# Tuning an antibody against a Rhodococcus DUF3052 protein

The target is a DUF3052 family protein, or one domain of it, from Rhodococcus wratislaviensis. The binder is an antibody Fv.

Target sequence: MVVQEVGWSRDVDDAFRDIVVDVIGGGLVDEGYGGDVDAVLLWWRAGEGVLADALLAAGAVLSEGRFVLLLTPKVGGYVRPEDIDEAVVLTGFHRASAIELRHWHGVLLTKPSRSR

Starting design: VH: EVQLVESGGGLVQPGGSLRLSCAASGFTVSDYYIHWVRQAPGKGLEWVAVIELDDGEIAYADSVKGRFTISADTSKNTAYLQMNSLRAEDTAVYYCARDKNRRRGFAAYWGQGTLVTVSS VL: DIQMTQSPSSLSASVGDRVTITCRASQDIRRYLAWYQQKPGKAPKLLIYSAYTLPSGVPSRFSGSGSGTDFTLTISSLQPEDFATYYCQQNFPNTETFGQGTKVEIK

Modelled complex:
Amino acid sequence: MVVQEVGWSRDVDDAFRDIVVDVIGGGLVDEGYGGDVDAVLLWWRAGEGVLADALLAAGAVLSEGRFVLLLTPKVGGYVRPEDIDEAVVLTGFHRASAIELRHWHGVLLTKPSRSR
Amino acid sequence: EVQLVESGGGLVQPGGSLRLSCAASGFTVSDYYIHWVRQAPGKGLEWVAVIELDDGEIAYADSVKGRFTISADTSKNTAYLQMNSLRAEDTAVYYCARDKNRRRGFAAYWGQGTLVTVSS
Amino acid sequence: DIQMTQSPSSLSASVGDRVTITCRASQDIRRYLAWYQQKPGKAPKLLIYSAYTLPSGVPSRFSGSGSGTDFTLTISSLQPEDFATYYCQQNFPNTETFGQGTKVEIK
Repeated sequence: MVVQEVGWSRDVDDAFRDIVVDVIGGGLVDEGYGGDVDAVLLWWRAGEGVLADALLAAGAVLSEGRFVLLLTPKVGGYVRPEDIDEAVVLTGFHRASAIELRHWHGVLLTKPSRSR
Repeated sequence: EVQLVESGGGLVQPGGSLRLSCAASGFTVSDYYIHWVRQAPGKGLEWVAVIELDDGEIAYADSVKGRFTISADTSKNTAYLQMNSLRAEDTAVYYCARDKNRRRGFAAYWGQGTLVTVSS
Repeated sequence: DIQMTQSPSSLSASVGDRVTITCRASQDIRRYLAWYQQKPGKAPKLLIYSAYTLPSGVPSRFSGSGSGTDFTLTISSLQPEDFATYYCQQNFPNTETFGQGTKVEIK
């Protein structure tokens, strides 16, 4: 399982990153990875551009039926829930579940399958 | 393509001054953290200083505080290291480097280095 | 002032060997640890950042592990191009410190 990390900085949740690394049995790949990935960890903060564009970029590297875990901070760069909802609608992702970390909100977004 | 090119190294006497330049291309210097890292001949790497112009963050290693000044000129897309009161232990290859992204992290892009020799 | 101590200072290995290099911080640096490779006359190259993240263009035979004060760089099957000096580096919280380096030489 290949997991891409996008938006890493010193404010990320290291305990959560450790859990992901343990579950997949290996390290993460970063934004420069050139292949398809099974999941994207997207650490996104208000003021980093347009969230919908970040989700579309994540979708472009994801295999069908895979997911983005969108992580937004509770403090410092807080993202309004309505802005998240709007970006999800615009990009066609399906909201599957949510998680709460110590300093981050997480939302699991599944990439829709291409079907006719 | 991201590129960093150092210049301005040379031979200088103890107590002298020298200004190093780090010419950036493929990105805007004010958007990123720019570091200076040096390596004395046959020795390991030593971080010297960092600047992020838009956030106003500047920090120095203890070994150079009060003697070195890091700066940047957005119009020339260039960072600088002004080195005053130079000592023999400042003899090194000086690299400039850029962080991976706009946030402070770890240096991913490096120049070729410029040699500074402090000798009488 | 955080000190970074690498072990060993040098090692000799054959192509195909599994190589392990360790780095110890004098204080808890969480995961703010990077590994760099440097060949003679060249600038350092970032191999691993944030303890275990592999940047673009770095072969998967390189891996990092650890947290807090104890960190490890592993090369699963040493290749001829991997003979170099390796440095760890911390950047927590406001300053940066490199380890002394580990030279990996051909046996």

The site includes a loop carrying Trp8, Ser9 and Arg10, a helical face with Asp14, Arg17, Asp18 and Val21, and a loop from Gly27 to Gly32, with Arg45 and Glu48 also contributing.

Every structure and binding verdict here comes from computation, not experiment. Numbering is sequential along each chain. Antibody residues are marked VH or VL, and unmarked residues belong to the target. Each mutant is compared with the parent sequence, the best design so far.

## 1. VL F92L

Q: VL Phe92, in CDR-L3, only grazes the target's Arg10. What does leucine do here?

A: Predicted binding is about the same, so the parent sequence stays. Leucine also just brushes Arg10, while its neighbours rearrange their contacts with that residue. The ring seems to contribute little.

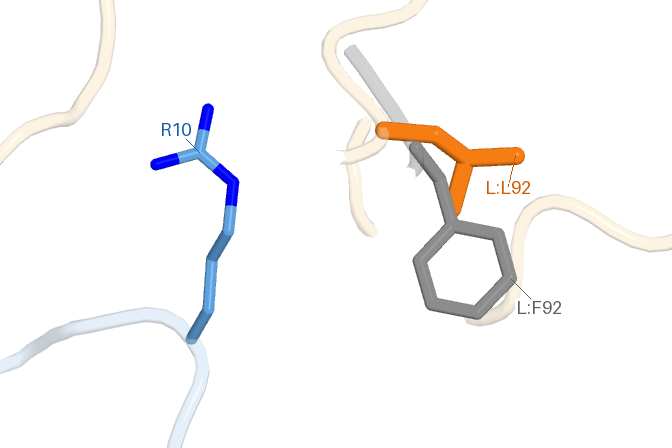
VL F92L beside Arg10, with the old side chain gray, the new one orange and target residues blue. These views use one predicted model apiece and draw its polar contacts as dashes; the text goes by what most predictions agree on, which may be fewer bonds.

## 2. VL Y52H

Q: VL Tyr52, in CDR-L2, hydrogen bonds to Arg17 and Asp18 and rests against Arg17 and Val21. How does histidine compare?

A: The mutant is predicted to bind worse and is dropped. It has no reliable modelled pose, but a shorter ring plausibly struggles to combine tyrosine's polar reach and hydrophobic cover.

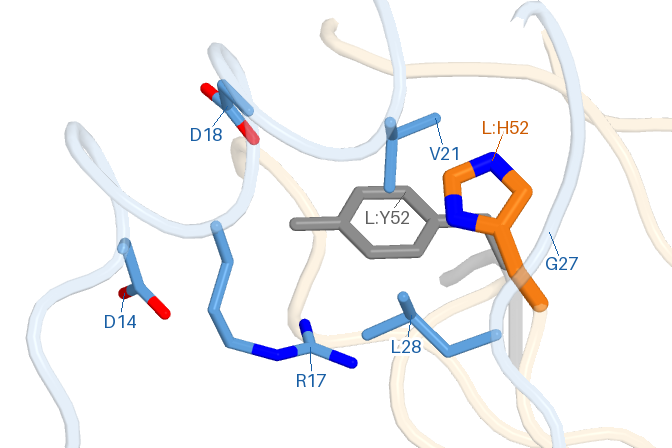
VL Y52H with the target's Asp14, Arg17, Asp18, Val21 and Leu28.

## 3. VL Y32M and T95P

Q: VL Tyr32, in CDR-L1, lies against Arg10 and hydrogen bonds to its backbone. VL Thr95, in CDR-L3, has no lasting target contact. What happens with methionine and proline, respectively?

A: This mutant is predicted to bind far better and becomes the parent sequence. VL Met32 nestles against both Trp8 and Arg10. VL Arg30 now bonds to the Arg10 backbone and presses on Asp14, though VL Pro93 loses its bond to Arg10.

Flexible methionine may fit better, while VL Pro95, still away from the target, may stiffen its loop. The credit cannot be divided between them.

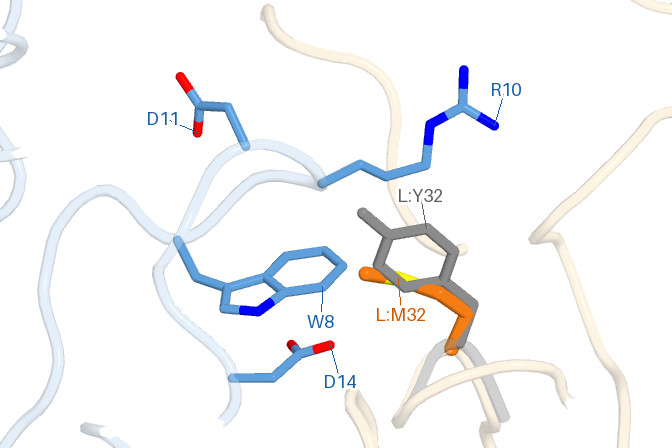
VL Y32M with the target's Trp8, Arg10, Asp11 and Asp14.

## 4. VL P55R

Q: VL Pro55, in CDR-L2, makes only glancing contact with Asp30. What does arginine change?

A: The mutant is predicted to bind better, and the mutation is kept. Arginine also only skims Asp30, forming no salt bridge, and VH Lys100 stops packing against that residue. The contacts do not explain the gain, though positive charge may suit this acidic loop.

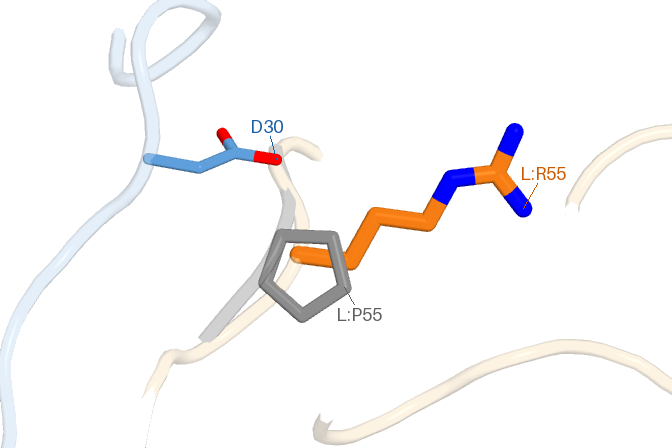
VL P55R near the target's Asp30.

## 5. VH F106L

Q: VH Phe106, in CDR-H3, sits against Trp8. How does leucine fare?

A: It is predicted to bind far worse and is discarded. Leucine still touches Trp8, and VH Lys100 regains its packing on Asp30, but VL Tyr52 loses its packing on Leu28. A broad aromatic ring probably complements tryptophan better than a smaller, branched side chain.

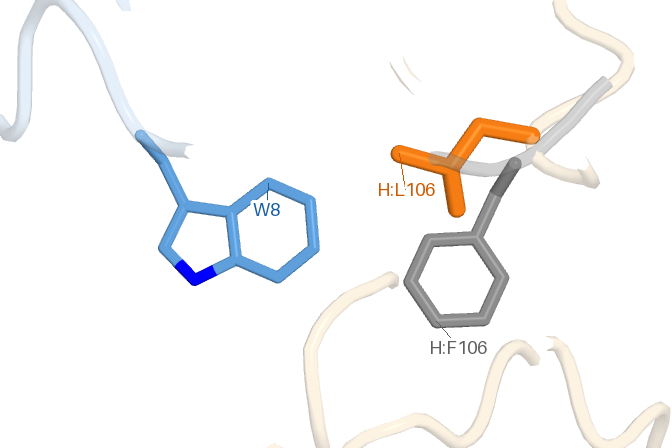
VH F106L beside the target's Trp8.

## 6. VL Y49D and R55L

Q: Framework residue VL Tyr49 leans on Trp8 and Asp30, while VL Arg55 hardly meets Asp30. What if they become aspartate and leucine?

A: Predicted binding is essentially unchanged, and neither mutation is kept. VL Asp49 has no persistent target contact, and VL Leu55 stays peripheral. VL Ser50 loses its bond to Trp8 but gains a backbone bond to Arg17. VH Asn101 bonds to Glu31, and VL Arg31 adds a salt bridge to Asp14. These gains may offset the lost packing.

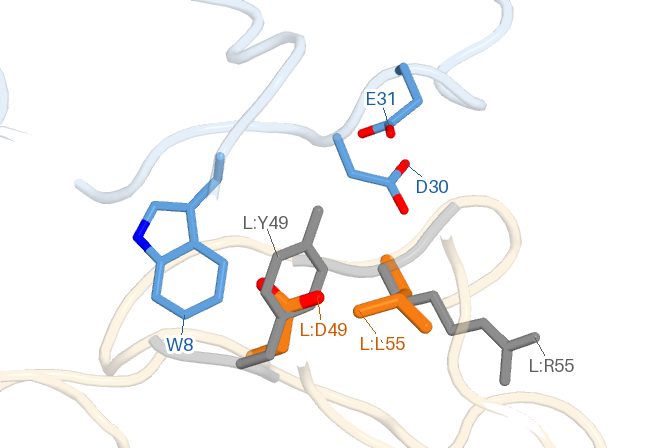
VL Y49D and R55L with the target's Trp8, Asp30 and Glu31.

## 7. VL R31Y

Q: VL Arg31, in CDR-L1, lies along Asp14 and forms a salt bridge with Asp18. What is the effect of tyrosine?

A: The mutant is predicted to bind far worse, so arginine stays. No dependable pose emerges. The likely cost is the loss of a positive charge facing two helical aspartates.

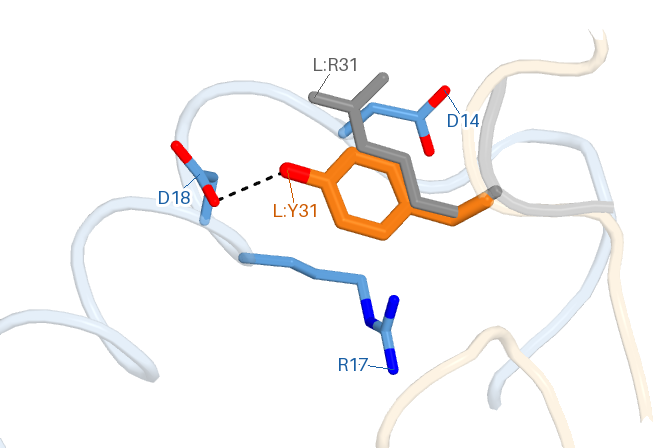
VL R31Y with the target's Asp14, Arg17 and Asp18.

## 8. VL R55Y

Q: VL Arg55 sits at the fringe of Asp30. How does tyrosine do there?

A: This mutant is predicted to bind better and takes over as the parent sequence. Tyrosine itself scarcely touches Asp30, but VL Leu54 gains packing on Val29 and VL Ser56 gains a hydrogen bond to the Gly32 backbone. The benefit looks indirect, perhaps through the seating of CDR-L2, and positive charge is evidently not required here.

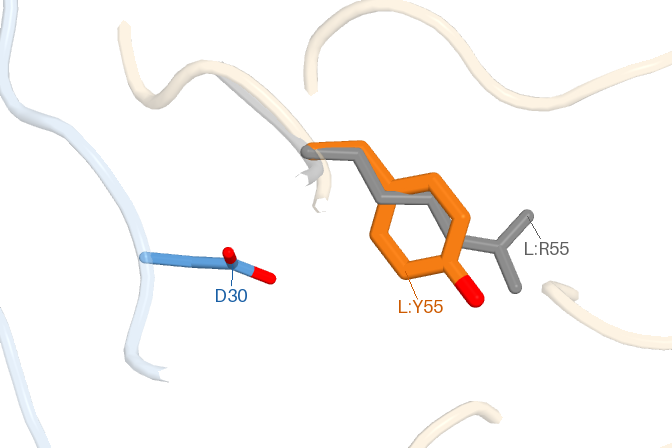
VL R55Y near the target's Asp30.

## 9. VH N101H and R103G

Q: In CDR-H3, VH Asn101 brushes Trp8 and Glu31. VH Arg103 contacts Ser9 and the like-charged Arg45, and forms a salt bridge with Glu48. What follows from histidine and glycine, respectively?

A: Predicted binding holds roughly level, and the parent sequence stands. VH Gly103 loses hold of the target, and VL Arg30 loses its packing on Asp14. However, VH His101 settles against Trp8 and VH Arg104 against Arg10. New packing and relief of repulsion from Arg45 may balance the missing salt bridge.

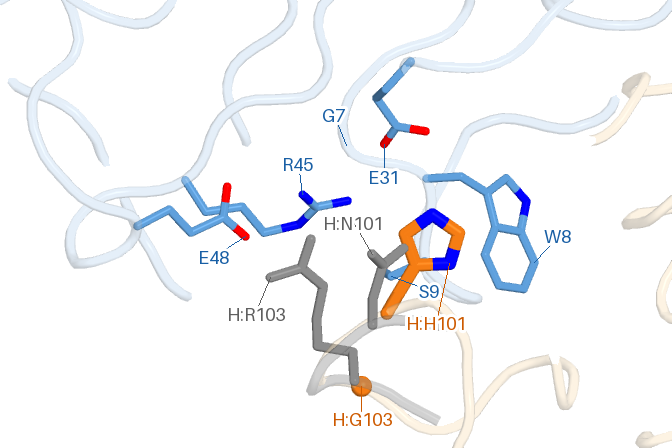
VH N101H and R103G with the target's Trp8, Ser9, Glu31, Arg45 and Glu48.

## 10. VL Y49L

Q: VL Tyr49 contacts Trp8 and Asp30. What does leucine do as a lone mutation?

A: It is predicted to bind far worse and is set aside, with no trustworthy pose to inspect. Losing tyrosine's packing may matter, yet aspartate was tolerated in mutant 6. That mutant had leucine at VL 55, so context may explain the difference.

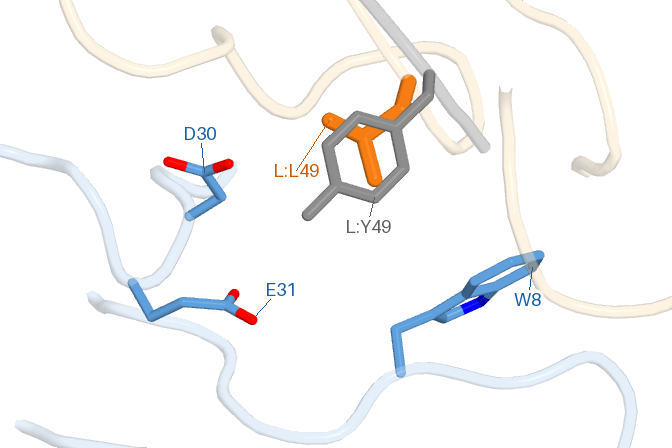
VL Y49L laid onto the parent's pose, with the target's Trp8, Asp30 and Glu31.

## 11. VL Y49F

Q: What if VL Tyr49, still against Trp8 and Asp30, loses only its hydroxyl?

A: The phenylalanine mutant is predicted to bind far worse and is not kept. The ring retains both contacts. VL Arg30 loses packing on Asp14, while VH Asn101 and VL Phe92 gain bonds to Trp8 and Arg10, respectively.

These shifts do not explain so large a drop. Since tyrosine and aspartate fare better than leucine and phenylalanine, polarity may matter, although the aspartate came with a second mutation.

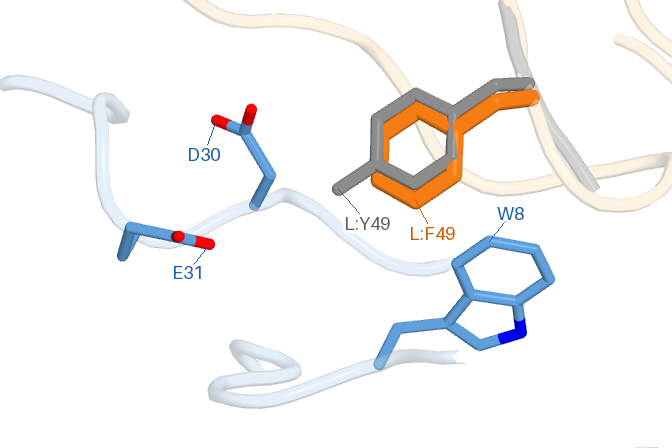
VL Y49F with the target's Trp8, Asp30 and Glu31.

## 12. VL S56N

Q: VL Ser56, in CDR-L2, bonds through its backbone to Asp30, touches Gly32 and hydrogen bonds to that glycine's backbone. How does asparagine compare?

A: The mutant is predicted to bind worse, so serine remains. Asparagine keeps the other contacts but loses the hydrogen bond to Gly32. Serine's short hydroxyl probably fits that spacing better.

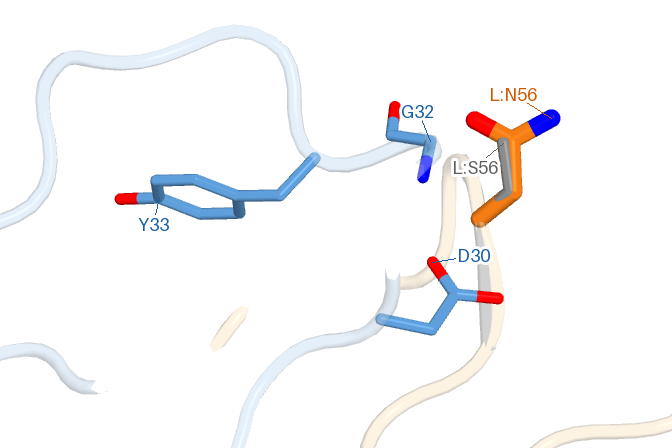
VL S56N with the target's Asp30, Gly32 and Tyr33.

## 13. VH R104L and VL S50A

Q: VH Arg104, in CDR-H3, lightly touches Trp8 and Arg10. VL Ser50, in CDR-L2, sits against Trp8 and hydrogen bonds to it and Arg17. What do leucine and alanine bring?

A: The pair is predicted to bind far worse and is dropped, with no reliable pose. Alanine lacks serine's hydrogen-bonding hydroxyl, making it a plausible cause, but neither mutation is tested alone.

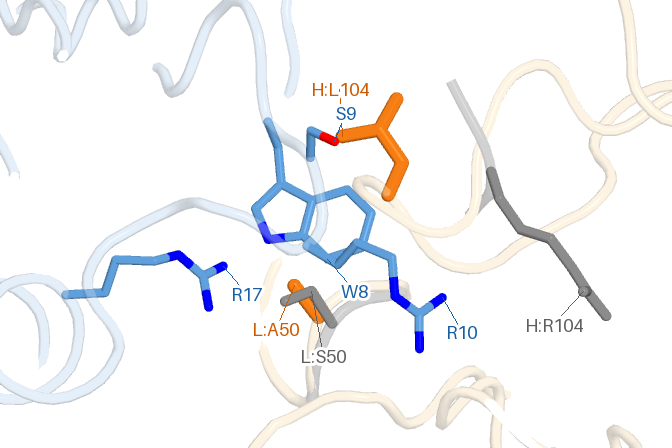
VH R104L and VL S50A laid onto the parent's pose, with the target's Trp8, Ser9, Arg10 and Arg17.

## 14. VH R103I

Q: VH Arg103 touches Ser9 and Arg45 and pairs with Glu48. What happens with isoleucine?

A: This mutant is predicted to bind far worse, leaving the parent sequence in place. Isoleucine keeps only the Ser9 contact, and VL Arg30 loses packing on Asp14. The missing salt bridge may hurt, but mutant 9 loses it too without a net penalty. There, VH His101 may compensate, or glycine may suit the loop better than branched isoleucine.

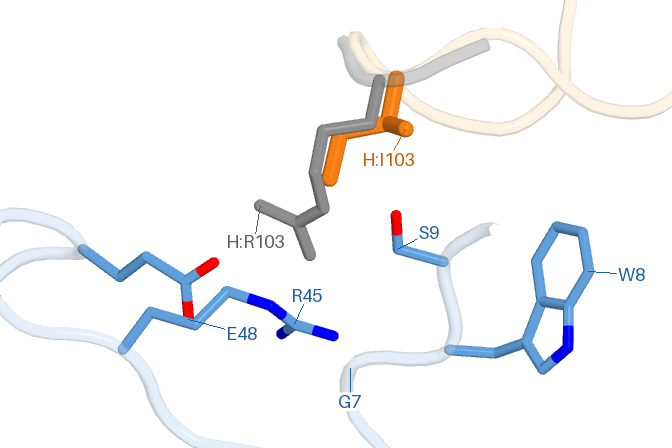
VH R103I with the target's Trp8, Ser9, Arg45 and Glu48.

## What this target wants

The best design is mutant 8, which carries VL Y32M, T95P and P55Y and is predicted to bind far better than the starting design.

Final design: VH: EVQLVESGGGLVQPGGSLRLSCAASGFTVSDYYIHWVRQAPGKGLEWVAVIELDDGEIAYADSVKGRFTISADTSKNTAYLQMNSLRAEDTAVYYCARDKNRRRGFAAYWGQGTLVTVSS VL: DIQMTQSPSSLSASVGDRVTITCRASQDIRRMLAWYQQKPGKAPKLLIYSAYTLYSGVPSRFSGSGSGTDFTLTISSLQPEDFATYYCQQNFPNPETFGQGTKVEIK

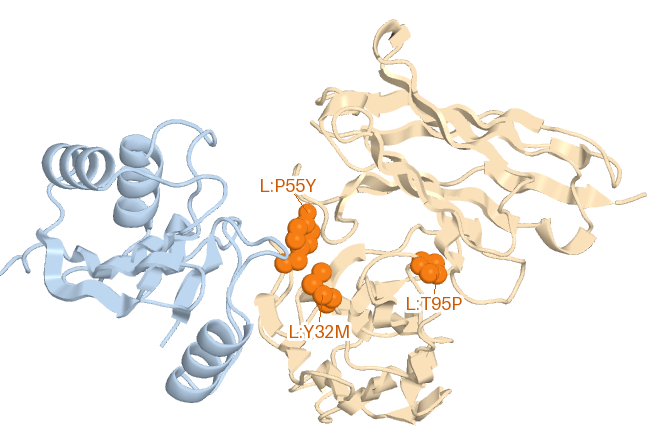
The final complex, with the target pale blue, the binder pale orange and side chains that differ from the start as orange spheres.

Around Trp8, the predictions favor aromatic phenylalanine at VH 106, tyrosine at VL 49 and methionine at VL 32, the last tested only alongside VL Pro95. VL Ser50 adds hydrogen bonds to Trp8 and Arg17.

For the acidic residues, they favor positive partners, most clearly VL Arg31 at Asp18. The model also pairs VL Arg30 with Asp14, VH Lys100 with Asp30 and Glu31, and VH Arg103 with Glu48.

Along CDR-L2, they favor tyrosine at VL 52 against the helix, tyrosine at VL 55 beside the backbone bonds to Leu28 and Asp30, and a small hydroxyl at VL 56.

The changes predicted to weaken binding are those that shrink the rings at VL 52 or VH 106, enlarge VL Ser56, or put a nonpolar or aromatic substitute alone in place of VL Arg31, VL Tyr49 or VH Arg103.